# Nanobody variants against a topoisomerase zinc finger domain protein

The target is a bacterial protein containing a DNA topoisomerase type IA zinc finger domain, and the sequence shown may cover only one domain.

Target sequence: MRKTEFCNHYQAMSDHDECKIGVPYEKFIGLSYDQRPCFLRGCGPAPGGCEHQIFPTPDEIAIREAEMNKRYERMGKARKSIEFHLGGPWKRGTPGASGSIPCPNCDGTLRFSRAGYNGHIHAGCTTPNCCAWME

Starting nanobody (VHH) sequence: EVQLVESGGGLVQTGGSLRLSCTASGSISGINSIGWYRQVPGTQYELVAGITRGGRILYEDSVKGRFTISRDNAKNTLYLQMNSLKPEDTGMYYCAGYDAAQGTFSWGQGTQVTVSS

Backbone model:
């Protein structure tokens, strides 16, 4: 099931999911995600339990997918820049490092760390909504 | 901490050449990576060419074969030889370096390169 195929009223929050127009989540307690009217039907006909259900049109899906691909591209550019400035891809024995470099996606600053023991990168740009990730 | 001063920019015709220089106030060999960034106003800083302490070199695809980065550690100087210049190479060019010990990135003041058609 594609993550971009959910009801236009659906909103994920950091600690819960909610409906933008206020349909209470408790109305759907006991349903699997595939059975909830807020998500595109994945395993068969979804229950028709919400009169306000609206799924994205093909054009809206394309817009969501383009936005996701742009975020992936921004992360890839940022990761490549960090690796260059740290001397190349991580390999066993490379010391951990942290710091700041120019963001390749905007005029902001890319803050990062790369763990010495496994090479995982945590990074974020100072410009809101530009790029950020944890590995 | 490290101060970087660029020179060598200017106005040149398409097909011409320029050599940029960047002199560091501290040891350039102590910087994990150093290079040349360029910016057209309103856009991001683009790493045009860079060189690491270990000698790994990176060029932006559009300048490969035309630009050559080099350094002279004894003079604490980084160079960018720019040949076969095109109007799209126009921009402000900055010398910049990353110091892993401090976790900081140092910028020069920039030198303008303008390539006329």
């Amino acid at each position: 099931m594609r993550k971009t195929e959910f009801c236009n009223h659906y909103q994920a929050m950091s600690d819960h999911d909610e409906c933008k127009i206020g349909v209470p989540y408790e109305k759907f307690i006991g349903l699997s995600y595939d059975q909830r009217p807020c998500f595109l039907r994945g395993c068969g006909p979804a229950p028709g339990g919400c009169e306000h259900q609206i799924f994205p049109t093909p054009d809206e899906i394309a817009i969501r997918e383009a936005e996701m691909n742009k975020r992936y591209e921004r992360m890839g550019k940022a990761r490549k820049s960090i690796e260059f400035h740290l001397g190349g891809p991580w390999k066993r024995g490379t010391p951990g490092a942290s710091g700041s470099i120019p963001c390749p996606n905007c005029d902001g600053t890319l803050r990062f760390s790369r763990a010495g023991y496994n090479g995982h990168i945590h990074a974020g740009c100072t410009t809101p909504n530009c790029c950020a990730w944890m590995e | 901490e490290v101060q970087l001063v660029e020179s060598g920019g200017g106005l040149v015709q398409t097909g011409g050449s320029l050599r940029l220089s960047c002199t560091a106030s501290g040891s350039i060999s102590g910087i994990n990576s150093i290079g040349w960034y360029r910016q057209v106003p309103g856009t991001q800083y683009e790493l045009v060419a860079g060189i690491t302490r270990g000698g790994r070199i990176l060029y932006e695809d559009s300048v490969k074969g035309r630009f050559t980065i080099s350094r002279d550690n004894a003079k604490n100087t980084l160079y960018l030889q720019m040949n076969s210049l095109k109007p799209e190479d126009t921009g402000m060019y900055y010398c910049a370096g990353y110091d892993a010990a401090q976790g900081t990135f140092s910028w020069g003041q920039g030198t303008q390169v303008t390539v006329s058609s």

The site comprises the target's helical residues F84 to L86, strand residues S98 to P102 and F112, and loop residues G87, G88 and C103 to D107. Numbering is sequential along each chain and follows no antibody scheme. All structures are computer models, and effects on binding are predicted from them rather than measured. Each variant is built on and compared with the reference, the best design so far, which is initially the starting nanobody.

## CDR2 and CDR3 along the target helix and strand

The CDR2 replacement G50->Y is expected to reduce affinity sharply. The original glycine only grazes target F84, and the variant has no reliable modelled pose. There may be too little room for an aromatic ring, and G50 is retained.

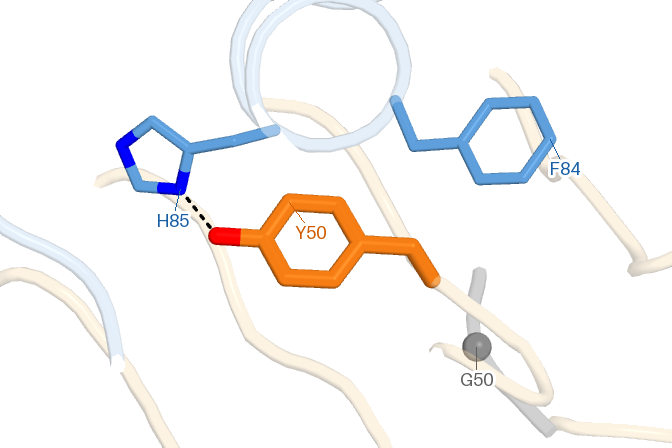
Binder replacement G50->Y beside target F84 and H85, with the old side chain gray, the new one orange and target residues blue. In every panel, a dashed line is a polar contact in that particular model; the text counts only contacts that most of the models share.

With R56->W in CDR2 and Y98->L and G103->Y in CDR3, predicted affinity decreases greatly. In the reference, binder R56 is peripheral, Y98 rests against target H85, L86, I101 and F112, and binder G103 forms a backbone hydrogen bond with target S100. The variant cannot be placed confidently and is dropped. Lost packing or disturbed backbone pairing could be responsible, but the replacements cannot be separated.

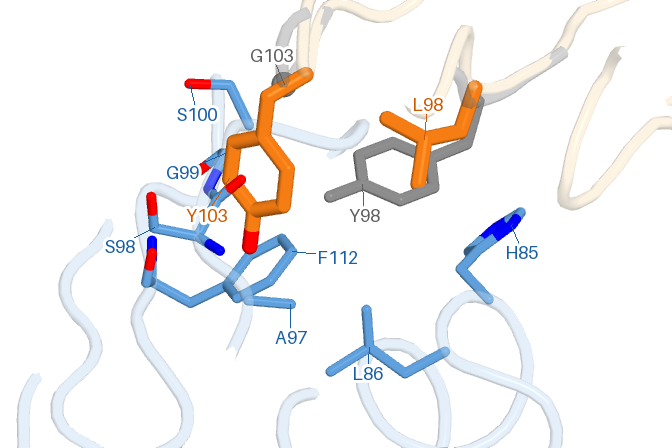
Y98->L and G103->Y overlaid on the reference pose, near target H85, L86, S100 and F112.

Predicted affinity increases with Y98->F alone. This CDR3 residue loses its hydrogen bond to the target S98 backbone and its contact with L86, but keeps target H85, I101 and F112 and adds G99. The largely nonpolar patch appears to suit a ring without a hydroxyl, which is costly to remove from water. This variant becomes the reference.

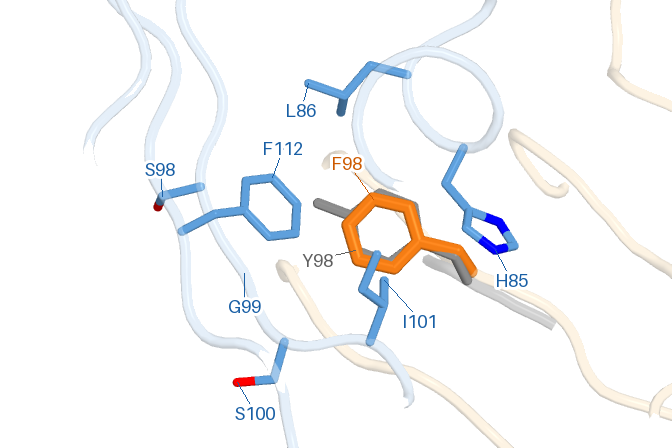
Y98->F among target H85, L86, S98, G99, I101 and F112.

R53->S in CDR2 leaves predicted affinity essentially unchanged. Neither side chain makes a persistent contact with the target, which probably explains why removing the charge matters so little. The reference keeps R53.

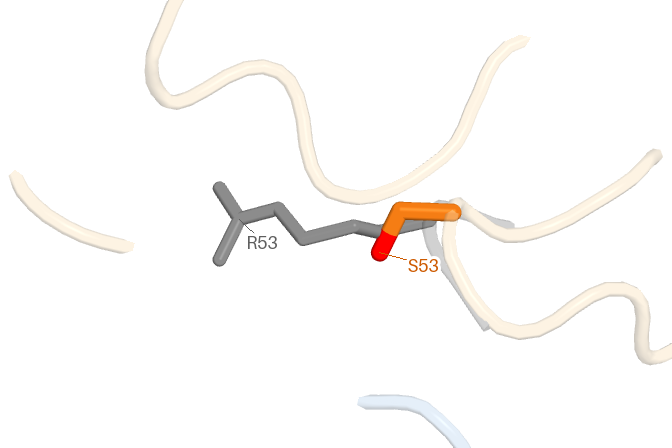
R53->S, with no target residue close enough to be drawn.

Together, I31->F in CDR1 and T52->N and L58->V in CDR2 are expected to enhance affinity. Binder position 31 has no stable target contact before or after, and V58 lies against target F84 as the leucine does. Binder N52 keeps the threonine's contact with target F84, adds a hydrogen bond to its backbone and reaches G87. In the framework, binder L47 leaves target F84, while binder Q44 gains hydrogen bonds to the backbone of target P104 and C106 and contact with D107. The asparagine amide plausibly suits the exposed backbone at the helix end, although no replacement can be credited individually. All three are carried forward.

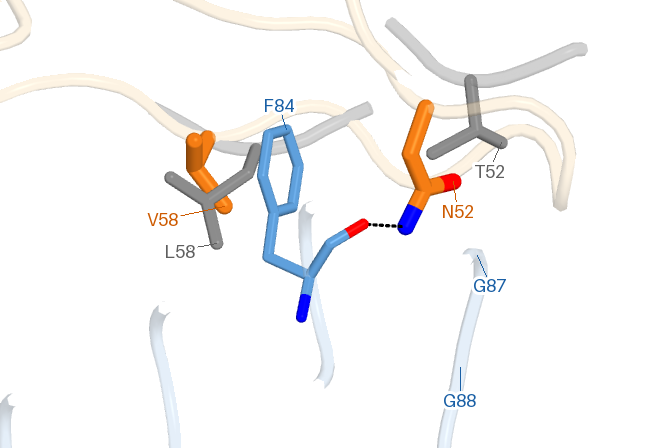
T52->N and L58->V beside target F84, G87 and G88.

## The surface around target F84, H85 and P102

Combining S33->Q in CDR1 with G103->F and F105->E in CDR3 decreases predicted affinity steeply. In the reference, binder S33 sits against target F84 and H85 and hydrogen bonds to the histidine. Binder G103 pairs with target S100, and binder F105 covers target H85, I101 and P102. No dependable pose emerges, perhaps because of the added bulk or a charge facing a mostly nonpolar surface. The reference stands.

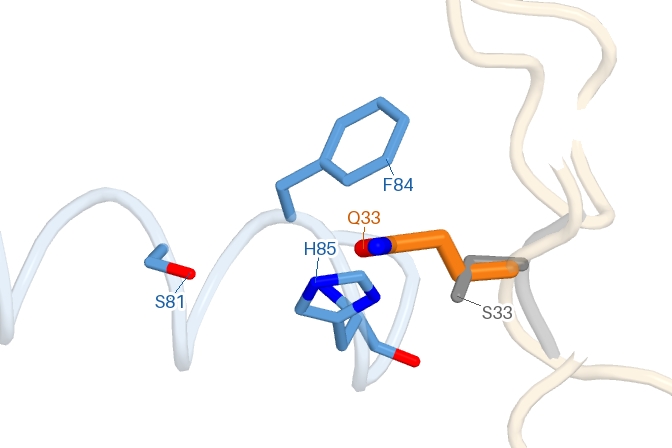
S33->Q overlaid on the reference pose, near target S81, F84 and H85.

A variant carrying N52->D, V58->L and F105->L has about the same predicted affinity as the reference and is not adopted. Binder D52 still contacts target F84 and G87 but lacks the backbone hydrogen bond, and binder L58 stays on target F84. The smaller binder L105 retains only target P102. Meanwhile, binder N32 gains packing and a hydrogen bond to the backbone of target L86, and binder S33 shifts its bond to the backbone of target H85. These CDR1 adjustments may offset the losses.

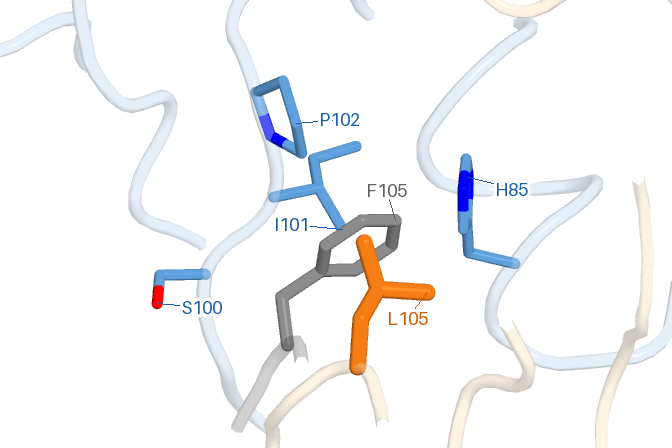
F105->L in the combined variant, beside target H85, S100, I101 and P102.

On its own, F105->L also makes little difference to predicted affinity. Leucine again gives up target H85 and I101 while keeping P102, and binder N32 again engages target L86. Binder G54 gains a backbone hydrogen bond with target G87, while binder S33, Q44 and Y45 lose hydrogen bonding. A smaller nonpolar side chain thus seems adequate here, but F105 stays in the reference.

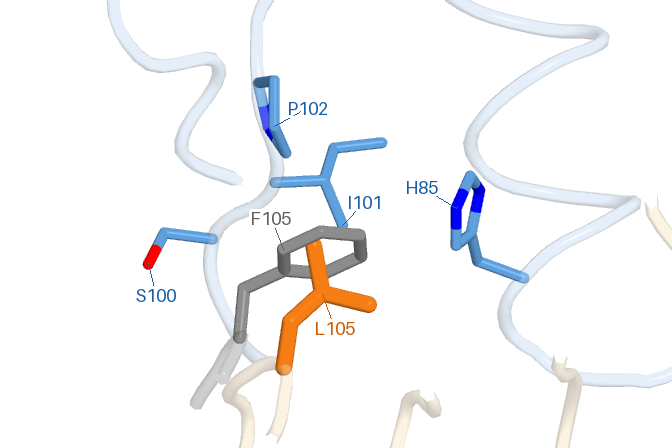
F105->L alone, beside target H85, S100, I101 and P102.

S33->Y, R56->L and F105->L together are expected to reduce affinity severely. The model cannot settle on a pose, and the variant is set aside. Since L105 is tolerated alone and binder R56 only brushes target F84, suspicion falls on the tyrosine, which may not fit where binder S33 meets target F84 and H85. That replacement is not tested alone, however.

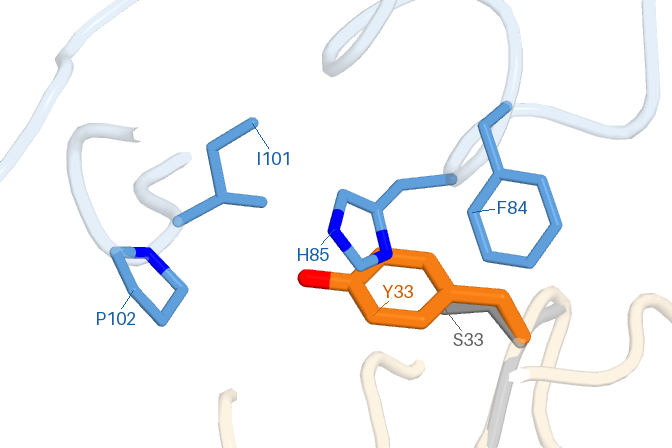
S33->Y overlaid on the reference pose, near target F84, H85, I101 and P102.

Predicted affinity decreases sharply with G50->Y and R56->K in CDR2 plus A100->T in CDR3. The original residues make only glancing contacts, the first two with target F84 and the alanine with target L86 and S98. The variant has no convincing pose and is discarded. G50->Y gives a similar outcome alone in the starting design, so it may be sufficient here.

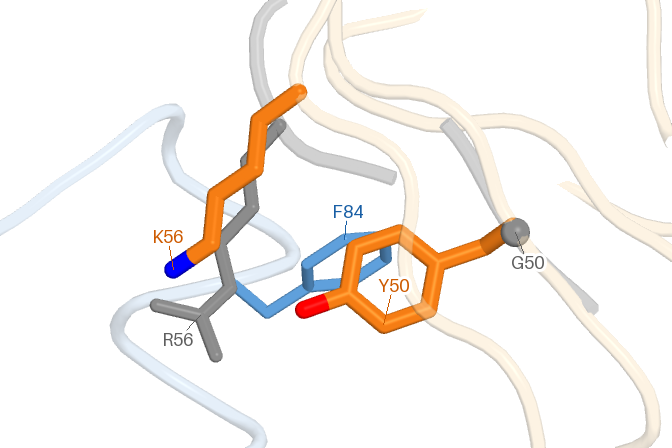
G50->Y and R56->K overlaid on the reference pose, near target F84.

The single replacement F105->Y is expected to reduce affinity. The ring still covers target H85, I101 and P102 and adds a hydrogen bond to H85, while binder N32 engages target L86. However, binder S33 moves its bond to the backbone of target H85, binder Y37 leaves target P102, and binder Q44 loses its bond to target P104. Accommodating the hydroxyl may cost more than the new bonds return, and F105 is kept.

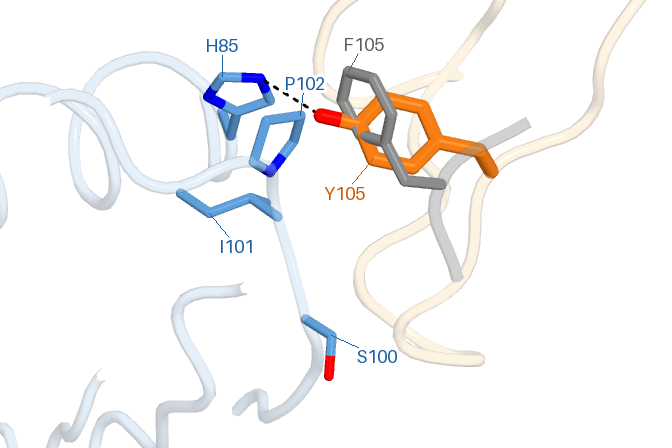
F105->Y beside target H85, S100, I101 and P102.

## The helix end and the surrounding CDRs

With N52->D alone, predicted affinity decreases greatly, so the reference keeps N52. The asparagine hydrogen bonds to the target F84 backbone, whereas the variant has no trustworthy pose. A charged aspartate cannot donate such a bond and may be repelled by carbonyls at the helix end. Yet D52 is tolerated alongside V58->L and F105->L, so any penalty depends on context, in a way the contacts do not explain.

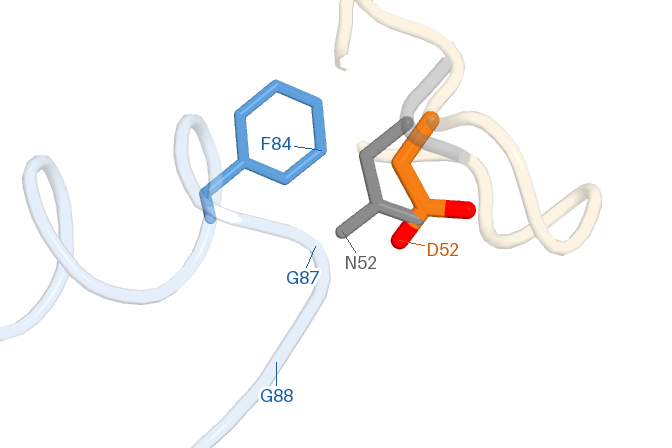
N52->D overlaid on the reference pose, near target F84, G87 and G88.

N32->Y, V58->R and F98->M, spread across the three CDRs, decrease predicted affinity. Binder Y32 rests on target L86, which the asparagine only skims, and binder R58 maintains contact with target F84. Binder M98 keeps target I101 and F112 but loses H85 and G99, suggesting that a flexible chain fills this patch less well than a ring. Framework hydrogen bonds to target P104 and D107 also disappear. The cause is not isolated, and the reference is unchanged.

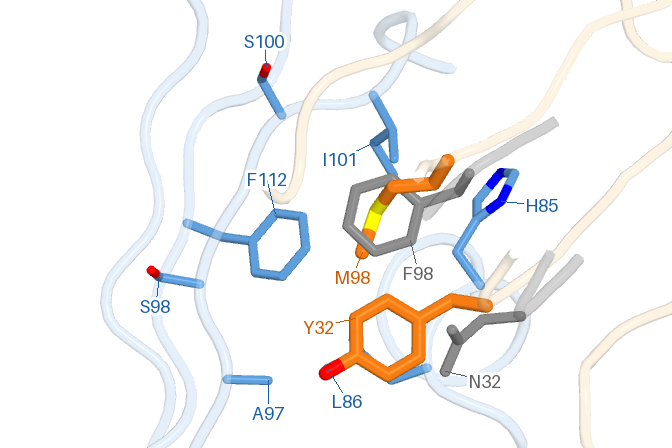
F98->M and N32->Y near target H85, L86, I101 and F112.

The combination of S33->D, A100->Y and F105->R is expected to reduce affinity greatly and is not kept. It puts charges at binder positions 33 and 105, both of which adjoin target H85 in the reference, and a large ring where alanine lightly meets target L86 and S98. Buried charge or crowding could contribute, but without a reliable pose neither can be confirmed.

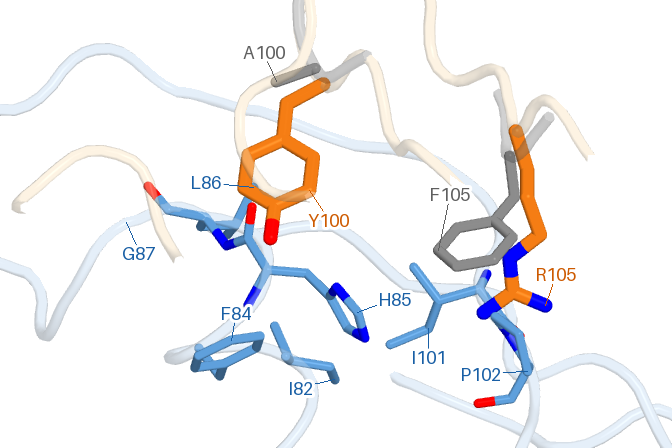
F105->R and A100->Y overlaid on the reference pose, near target H85, L86, I101 and P102.

When N32->Y in CDR1 accompanies G50->N and I51->V in CDR2, predicted affinity decreases steeply. All three original residues make only marginal contact with the target helix, and the variant cannot be positioned with confidence. Y32 is compatible with a pose in an earlier variant, whereas every variant replacing G50 lacks one. Crowding at binder position 50 is therefore a plausible but unproven cause, and the reference is retained.

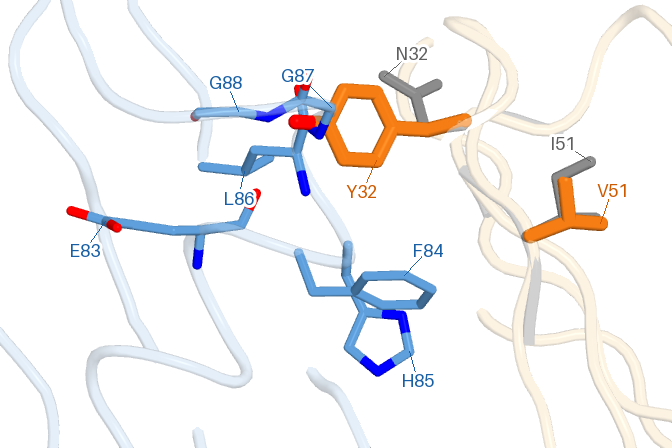
N32->Y and I51->V overlaid on the reference pose, near target E83 to G88.

## The interface as a whole

The best design carries I31->F, T52->N, L58->V and Y98->F. Its predicted affinity is far higher than that of the starting nanobody, and its interface is modelled with moderate confidence.

Final sequence: EVQLVESGGGLVQTGGSLRLSCTASGSISGFNSIGWYRQVPGTQYELVAGINRGGRIVYEDSVKGRFTISRDNAKNTLYLQMNSLKPEDTGMYYCAGFDAAQGTFSWGQGTQVTVSS

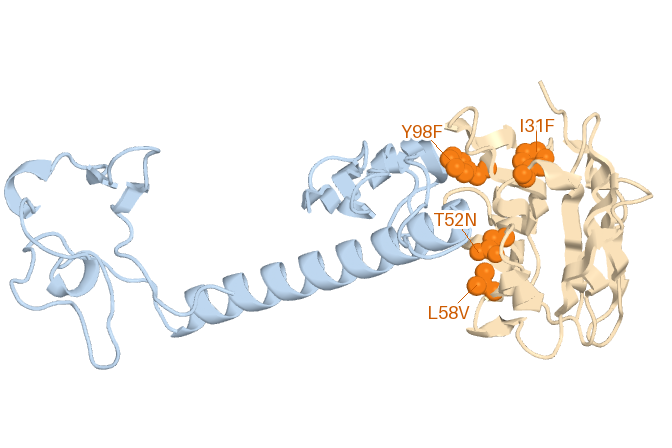
The final complex, with the target pale blue, the binder pale orange and side chains that differ from the start as orange spheres.

The predictions favor a binder that covers target H85 and the neighboring strand with nonpolar side chains. Phenylalanine does best at binder position 98, against target H85, G99, I101 and F112, while phenylalanine or leucine serves at binder position 105, over target P102. At the helix end, the favored combination has binder N52 bonding to the backbone of target F84 and binder V58 lying against that residue. Binder G103 pairs with the backbone of target S100, framework Y37 and W107 cover target P102, and framework Q44 and Y45 hydrogen bond to the target loop from P104 to D107.

The predictions also favor keeping binder G50 and S33 small and preserving G103, although the evidence for the latter two comes only from combined replacements. They argue against tyrosine at binder positions 98 and 105, aspartate introduced alone at 52, and combinations that place charges beside target H85. An extra hydrogen bond does not by itself raise predicted affinity at this site.